The binder covered a largely helical surface of a Knr4/Smi1-like domain-containing protein from Leptospira, where exposed aromatic and aliphatic side chains lay among polar groups and several lysines. All structures and outcomes here were computed, so experiments might tell a different story.

Target sequence: MKNGELIKLTLETLKKRLNKNSELVCQNANGSFSTGKCVFNQPIQYEEIIRFQTKLKYELPIDYINFLMINNGCTLFEDSNFGGEILFYRLEEIESNTYEDNAEGFLKIGTIYQENIIINLKLYKKGEPNYLMVKDQHDHFLEAIKLESNFEIWFDRFIICQGEKFWNWKYQTAENYYKE

Starting nanobody: QVQLVESGGGLVQAGDSLRLSCAASGRTSKYVQDGWFRQALGKEREFVAVIHWAGDGTYYTDSVKGRFTISRDNAKNTVYLQMNSLKPEDTAVYYCARIVFDDDDDDDDPEPTIYWGQGTQVTVSS

A model of the two together, with the target as the first chain:
């Protein structure tokens, strides 16, 4: 499988799962289910990616470009009863949603409740395939932690997990689970 | 500095094929995006196709998908646009462009520069 092809398959399959209201049934943690709504923006035109990369002075990853070319951001798994915010920004909205100092070389591409999903463009520029990071919304970019993934592999797992923060599951041991 | 020289334009009939070439010279960088743009008389310059040096991604404007193919020869530092099934609406001046992303880790001022060729005319008669 070529880099940038998985995101096409993931998005196509997810969209086929949605009903006419853009919803699907999700199994929640702790033994319940809900209806999650997924809404996808229109595709970006490649000219806008050219303008963004020129202004940014960094090349965007091919798998993330392919995501934008299919849909320029989206909201995922929104539960009308319990709320939630799983939002991947339109490319043109990234700047206005970046409040942190020292943002050069980092792209905040989305927010999952109180966390931000980050592309480390400096790692990508050096040929590092594991360029994706996560941080608390109140942290500086340099405090972000590595997800040990690129965008499309992480996104596929995120969809399989129905929007659960699977990267935190290693800390949810049996010993820890019942303390809360 | 990068110099871009296009060739391969001309006058053809609808349904014909042409292959444009863009030879690049001057500074070489391993992080480039090479592309073709076109400008029809009285219109703004529009995107046609791009090829990413890293990762070999290719992207096309909708009106040329399936008819045009962008490719490169790294040894010759040359980018090609194979144009098949040409239509009168493909008539334009075609410009080669290169976006150079510096990979100099010592340079605190990396500037992506868009270099343009002088253009080559493609005319498709019905």
């Amino acid at each position: 499988m070529k880099n940038g092809e998985l995101i096409k398959l993931t998005l196509e399959t997810l969209k086929k799962r949605l009903n006419k209201n853009s919803e699907l049934v999700c199994q929640n943690a702790n033994g319940s289910f809900s209806t999650g709504k997924c809404v996808f923006n229109q595709p970006i035109q490649y000219e806008e990616i050219i303008r963004f990369q020129t202004k940014l002075k960094y090349e965007l990853p091919i798998d993330y470009i392919n995501f934008l070319m299919i849909n320029n951001g989206c909201t995922l798994f929104e539960d009308s009863n319990f709320g939630g915010e799983i939002l991947f920004y339109r490319l043109e909205e990234i700047e206005s949603n970046t409040y942190e100092d020292n943002a050069e070389g980092f792209l905040k591409i989305g927010t999952i409740y109180q966390e931000n999903i980050i592309i480390n463009l400096k790692l990508y520029k050096k040929g590092e395939p594991n360029y994706l990071m996560v941080k608390d919304q109140h942290d500086h970019f340099l405090e972000a932690i590595k997800l040990e993934s690129n965008f499309e592999i992480w996104f596929d797992r995120f969809i399989i997990c129905q929007g659960e923060k699977f990267w935190n599951w290693k800390y949810q041991t049996a010993e820890n689970y019942y303390k809360e | 500095q990068v110099q871009l020289v296009e060739s391969g334009g001309g006058l053809v009939q609808a349904g014909d094929s042409l292959r444009l070439s863009c030879a690049a010279s001057g500074r070489t960088s391993k992080y480039v995006q090479d592309g073709w743009f076109r400008q029809a008389l009285g219109k703004e310059r529009e995107f046609v196709a791009v090829i990413h040096w890293a990762g070999d991604g290719t992207y096309y404007t909708d009106s040329v998908k399936g008819r045009f193919t962008i490719s490169r020869d790294n040894a010759k530092n040359t980018v090609y646009l194979q144009m098949n099934s040409l239509k009168p609406e493909d008539t334009a001046v075609y410009y080669c462009a290169r976006i150079v992303f510096d990979d100099d880790d010592d340079d605190d001022d990396p500037e992506p520069t868009i270099y343009w060729g002088q253009g080559t005319q493609v005319t498709v008669s019905s």

Numbering runs sequentially along each chain, without an antibody scheme. At the start, the binder's framework F47 and CDR2 residues V50, H52 and Y59 gathered around target Y46. Binder Q33 hydrogen-bonded to target Q53 and E59, while F101 in CDR3 lay against target Q53, K57, Y58 and E59. Each mutant was built from and compared with the reference, meaning the best design up to that point. Changes always refer to the binder.

The first mutant had H to V at position 52 and G to L at position 55, both in CDR2, and predicted binding deteriorated. The histidine had hydrogen-bonded to target Y46 and packed against Y46 and I62, whereas valine kept only I62. Leucine reached target N3 and I62, but binder D102 lost its backbone hydrogen bond to target K125. The added packing may not have covered those losses.

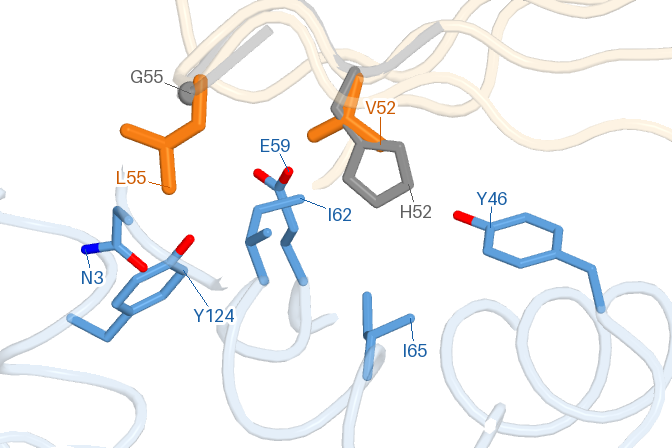
H to V at position 52 and G to L at position 55 near target Y46, I62 and N3, with old side chains gray, new ones orange and target residues blue. Dashes in these pictures mark polar contacts in a single prediction; only those that persist from model to model count as bonds in the text.

Consider next Q to R at position 33, Y to L at position 59 and D to S at position 102, one in each CDR. Computed affinity was greatly lowered, and the binder could not be placed reliably. Leucine lacks the hydroxyl and ring with which Y59 had bonded to target N66 and covered Y46, I65 and M69, and arginine might not fit the glutamine's polar site. The blame could not be divided.

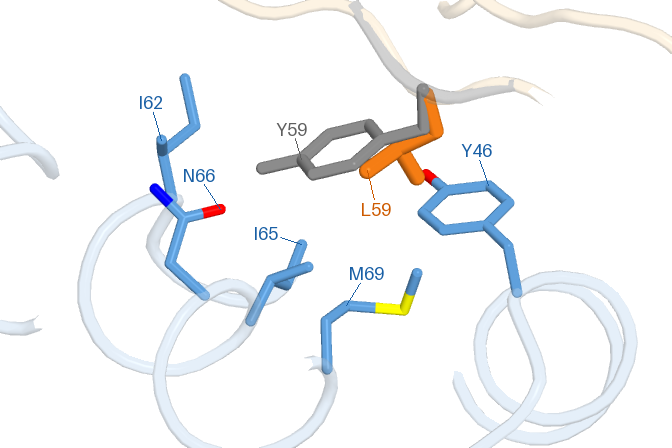
Y to L at position 59, laid onto the earlier design's pose, with target Y46, I62, I65, N66 and M69.

With F to M at position 101 and I to N at position 114, both in CDR3, predicted affinity worsened sharply, again without a trustworthy pose. I114 had only grazed target T54, but F101 had lain across Q53 and the K57 to E59 loop. Flexible methionine may have been a poor substitute for that flat ring.

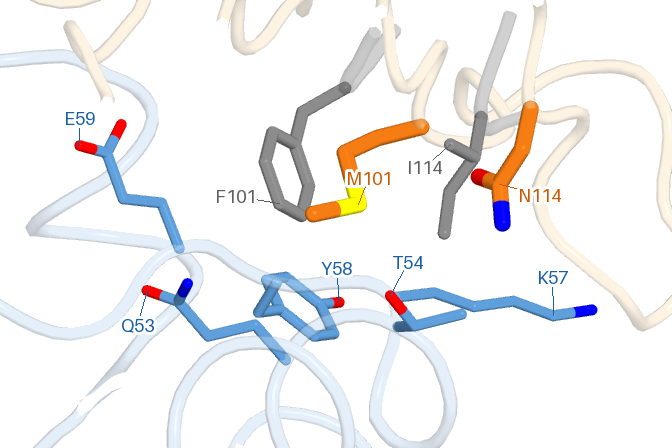
F to M at position 101 and I to N at position 114, with target Q53, T54, K57, Y58 and E59.

K to R at position 30 in CDR1, together with P to V at position 112 in CDR3, was predicted to enhance affinity greatly, and this became the reference. Neither residue at 30 held a steady contact. Valine kept proline's packing on target T54 but not K57, and binder H52 stopped packing on target Y46. Meanwhile binder D105 gained target K126, and binder P110 gained target E104. Removing a proline may have let CDR3 settle differently, though neither change was tested alone.

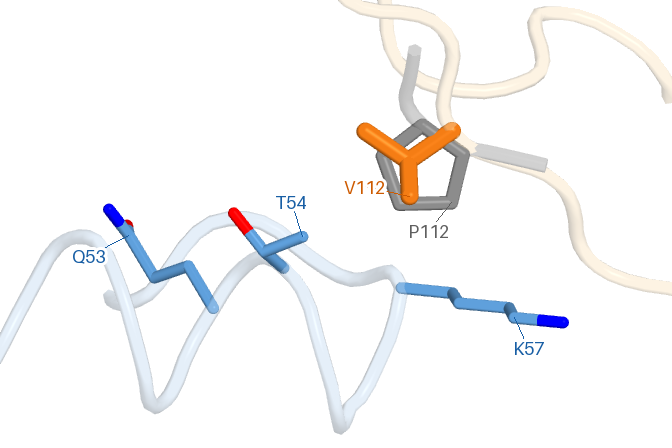
P to V at position 112 beside target Q53, T54 and K57.

The next mutant combined D to E at position 56, D to R at position 105 and V to P at position 112, and its modelled binding was judged worse. Glutamate formed a salt bridge with target K2, but arginine lost the aspartate's contact with target K126, and the restored proline had no steady partner. Binder P110 left target K57 and Y58, and binder D102 lost its bond to K125. CDR3 seemed to have loosened.

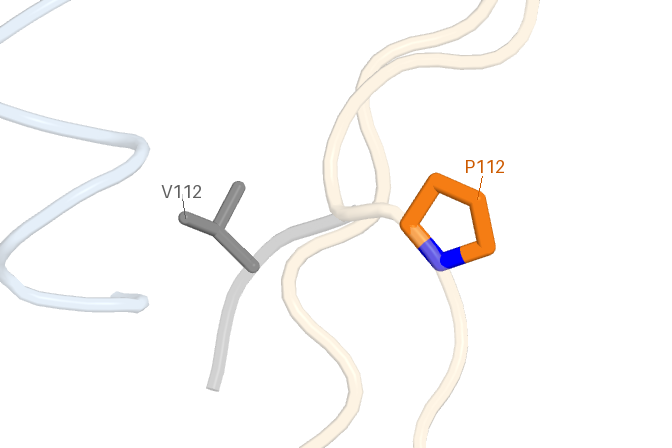
V to P at position 112, with the old binder laid onto the new pose and no target residue close enough to draw.

Y to H at position 31 in CDR1 gave roughly the same predicted affinity, so the reference stayed. Tyrosine had only brushed target E59 and K125 in that reference, while histidine hydrogen-bonded to E59 and the K125 backbone and packed on K125. Binder F47 also gained a backbone bond to target E47, but binder D105 lost K126. The extra bonds brought no evident benefit.

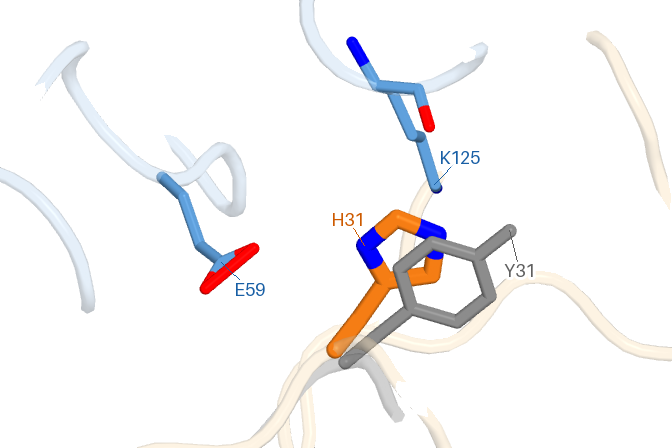
Y to H at position 31 with target E59 and K125.

For D to S at position 102, now by itself, predicted binding improved, and the mutant became the reference. Serine kept the backbone hydrogen bond to target K125. Binder Y31 and D104 gained packing on that lysine, while binder D105 lost K126. A small neutral residue may have eased repulsion within this aspartate-rich loop. The serine was therefore unlikely to have caused the earlier triple mutant's collapse.

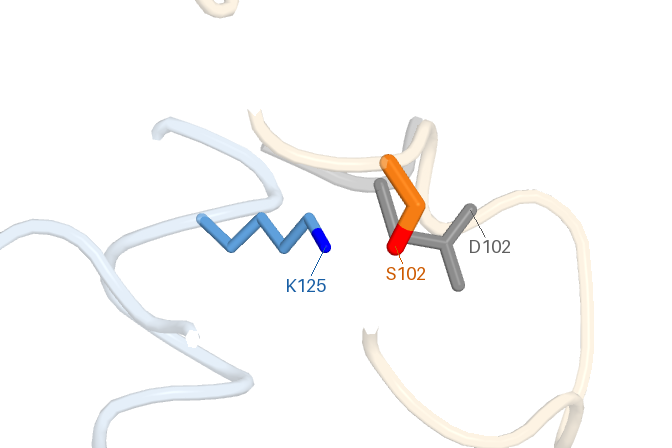
D to S at position 102 beside target K125.

Then came V to I at position 32 in CDR1 and I to T at position 99 in CDR3. Computed affinity fell steeply, with no dependable pose. The original residues had made only glancing contact with target E59 and I50, respectively, so the contacts did not explain this. They may have supported the binder's own loops.

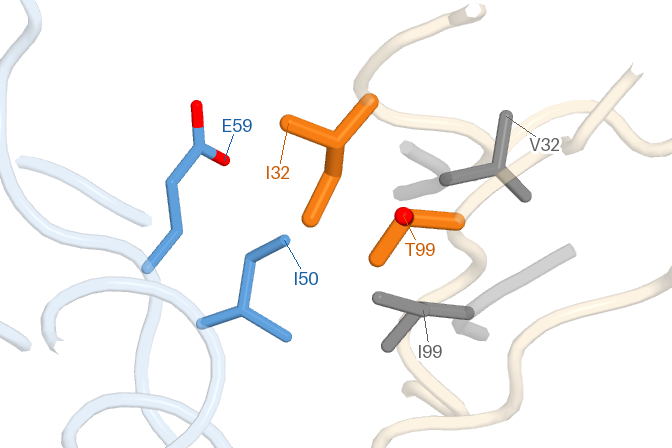
V to I at position 32 and I to T at position 99, with target I50 and E59.

With D to E at position 56, D to W at position 104 and V to Y at position 112, predicted affinity was much worse. Glutamate packed on target I62, tyrosine spread over target Q53, T54 and K57 and bonded to T54, and binder H52 gained a bond to target E59. Tryptophan, however, largely lost the aspartate's contact with target K125. The bulky rings may have strained CDR3 despite the added contacts.

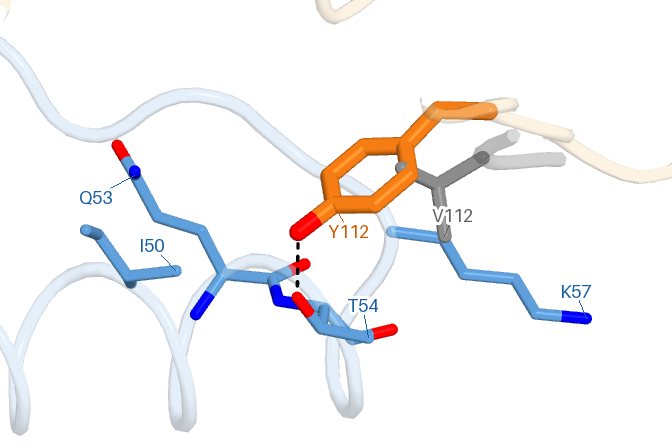
V to Y at position 112 with target I50, Q53, T54 and K57.

V to Y at position 50 in CDR2, plus E to W at position 111 in CDR3, was predicted to reduce affinity greatly. Tyrosine added target I50 to valine's contact with Y46, and tryptophan, like glutamate, only skimmed target K57. Binder Y31 lost target K125. Crowding near Y46 or the removal of an acid near K57 could have been responsible.

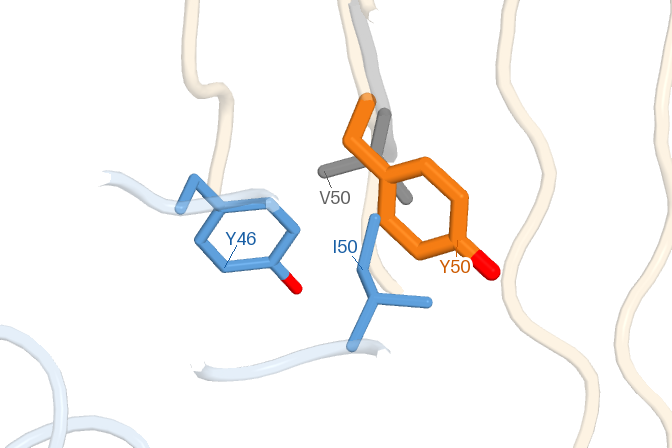
V to Y at position 50 with target Y46 and I50.

The mutant with Q to N at position 33 alone was judged far worse in modelled binding. Glutamine had hydrogen-bonded to target Y46, Q53 and E59, but asparagine, one methylene shorter, reached only E59. Binder Y31 and S102 lost target K125, and binder F101 lost K57. New CDR2 contacts with target Y46, E59 and K2 did not compensate. The amide's reach apparently helped seat the whole binder.

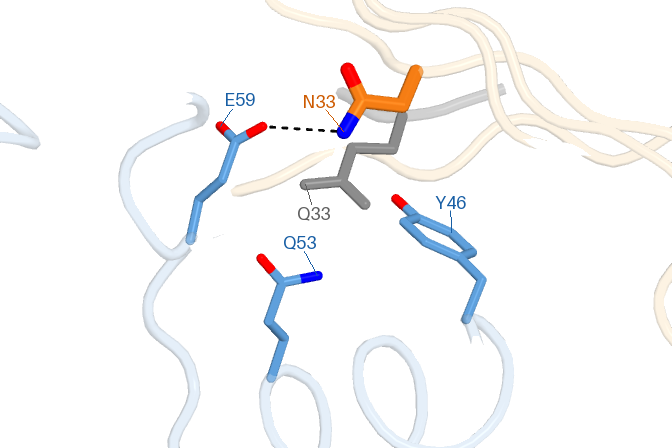
Q to N at position 33 with target Y46, Q53 and E59.

P to Y at position 110 and I to N at position 114 gave a large predicted loss. Proline had packed on target K57, Y58 and E104, whereas tyrosine kept Y58 and turned to K125, which binder D104 no longer packed against. Asparagine gave up a faint contact with target T54. The proline's rigidity may have mattered, but this was also the second large loss involving N114.

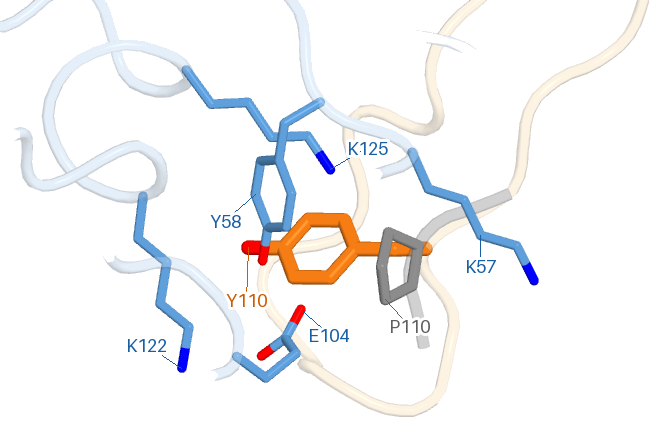
P to Y at position 110 with target K57, Y58, E104, K122 and K125.

For D to Y at position 56 in CDR2, predicted binding deteriorated badly. The ring packed on target I62, which aspartate had scarcely reached. Binder Y31 gained a bond to the target K125 backbone, while binder D104 lost its packing there. These contacts hardly explained so large a drop, though losing an acid near target K2 may have contributed.

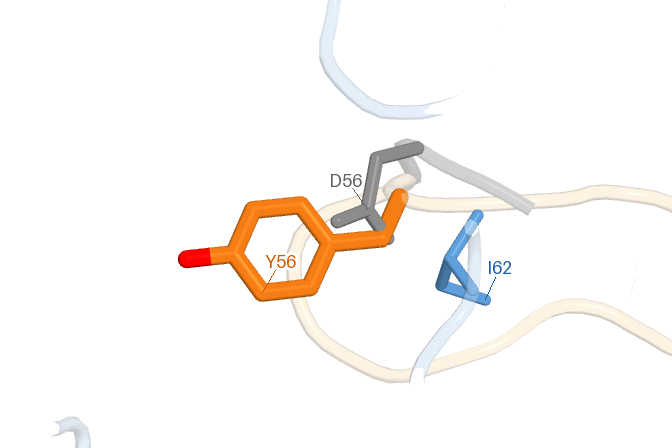
D to Y at position 56 beside target I62.

Consider Y to H at position 31, V to T at position 32 and H to L at position 52. Computed affinity was about level, and the reference stayed. H31 added a bond to target E59 while keeping K125, T32 had no steady contact, and binder R30 bonded to the target K125 backbone. L52 kept target I62 but lost the hydrogen bond to Y46, which suggested that this bond was dispensable or could be offset.

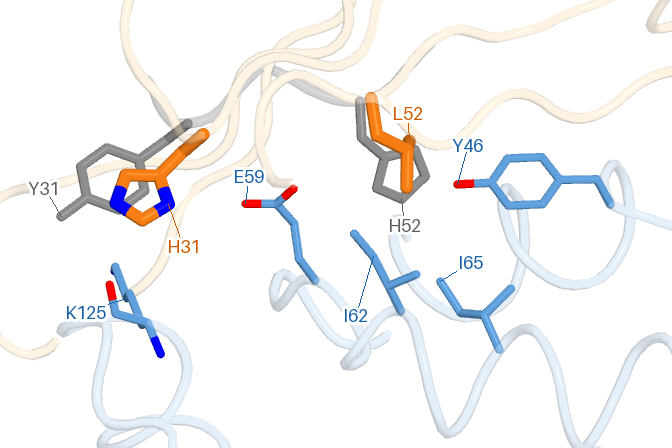
H to L at position 52 and Y to H at position 31, with target Y46, E59, I62, I65 and K125.

With G to D at position 55, predicted affinity worsened. Glycine had held no steady contact, while aspartate packed on target I62 and bonded to Y124. Binder Y31 gained a bond to the target K125 backbone, and binder D104 lost its packing on that residue. Holding a short carboxylate against hydrophobic I62 may have cost more than the new bonds returned.

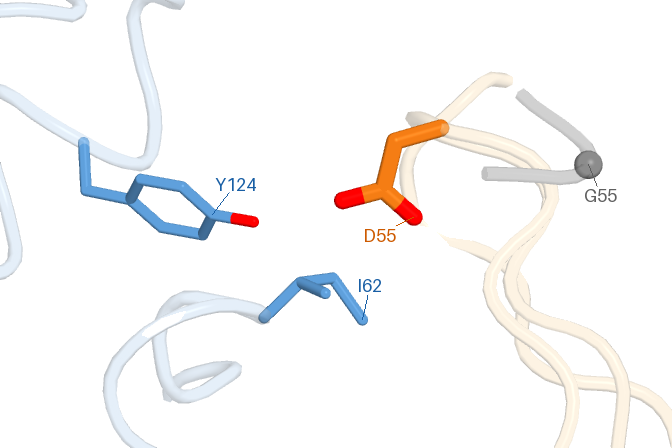
G to D at position 55, with the old binder laid onto the new pose, beside target I62 and Y124.

H to L at position 52, G to E at position 55 and G to A at position 57 were together predicted to enhance affinity, and all were kept. L52 only lightly touched target Y46, I62 and I65, and A57, like the glycine, grazed I62. E55 packed on target N3 and I62 and made a backbone bond to K2. Binder A54 gained target I62, and framework D62 bonded to target Q45, although binder Q33 lost Q53. Glutamate's length may have allowed packing while leaving its charge exposed, but no change was isolated.

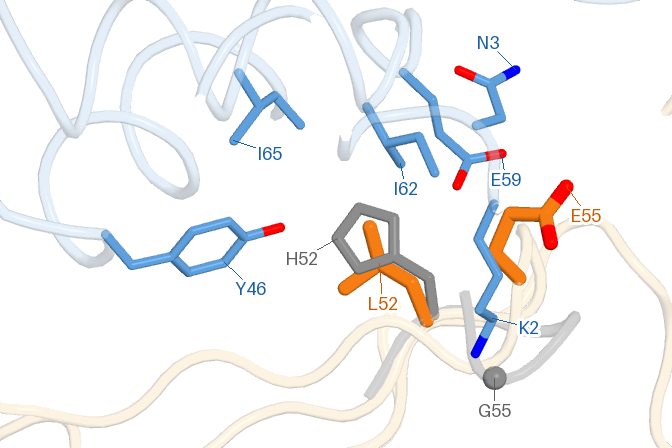
H to L at position 52 and G to E at position 55, with target K2, N3, Y46, E59, I62 and I65.

That mutant was the best overall, with a confidently modelled interface and far better predicted binding than the start. It carried R30, L52, E55, A57, S102 and V112.

Final sequence: QVQLVESGGGLVQAGDSLRLSCAASGRTSRYVQDGWFRQALGKEREFVAVILWAEDATYYTDSVKGRFTISRDNAKNTVYLQMNSLKPEDTAVYYCARIVFSDDDDDDDPEVTIYWGQGTQVTVSS

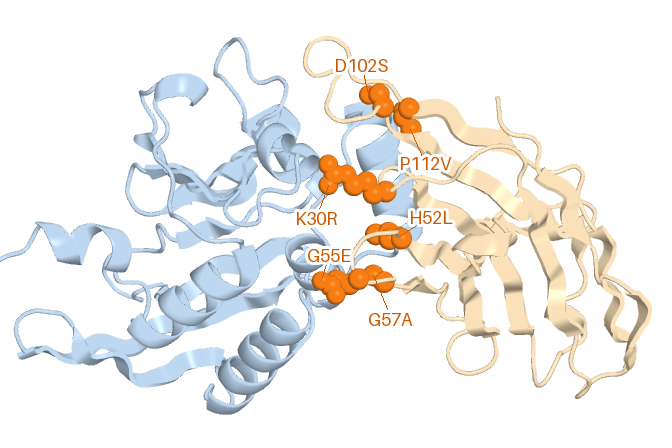
The final complex, with the target pale blue, the binder pale orange and side chains that differ from the start as orange spheres.

For this target, the predictions favored covering the helical patch around Y46 with aromatic binder residues F47 and Y59 and a compact V50, with the Y59 hydroxyl available to target N66. Position 33 needed glutamine's reach to target Y46 and E59. In CDR3, the best design kept the F101 ring and P110 against target K57 and Y58, E111 paired with K57, and valine at 112 on T54. Serine at 102, beside target K125, was the only change predicted to help on its own, while position 31 accepted tyrosine or histidine.

The predictions argued against shortening Q33, or placing aspartate at 55 or tyrosine at 56. Large aromatics at 50, 104, 110, 111 and 112 and asparagine at 114 also deserved caution, although they appeared only in combinations. Added contacts often accompanied weaker predicted binding, so the favored approach was to preserve the existing seating around target Y46, K57 and K125 before reaching for more.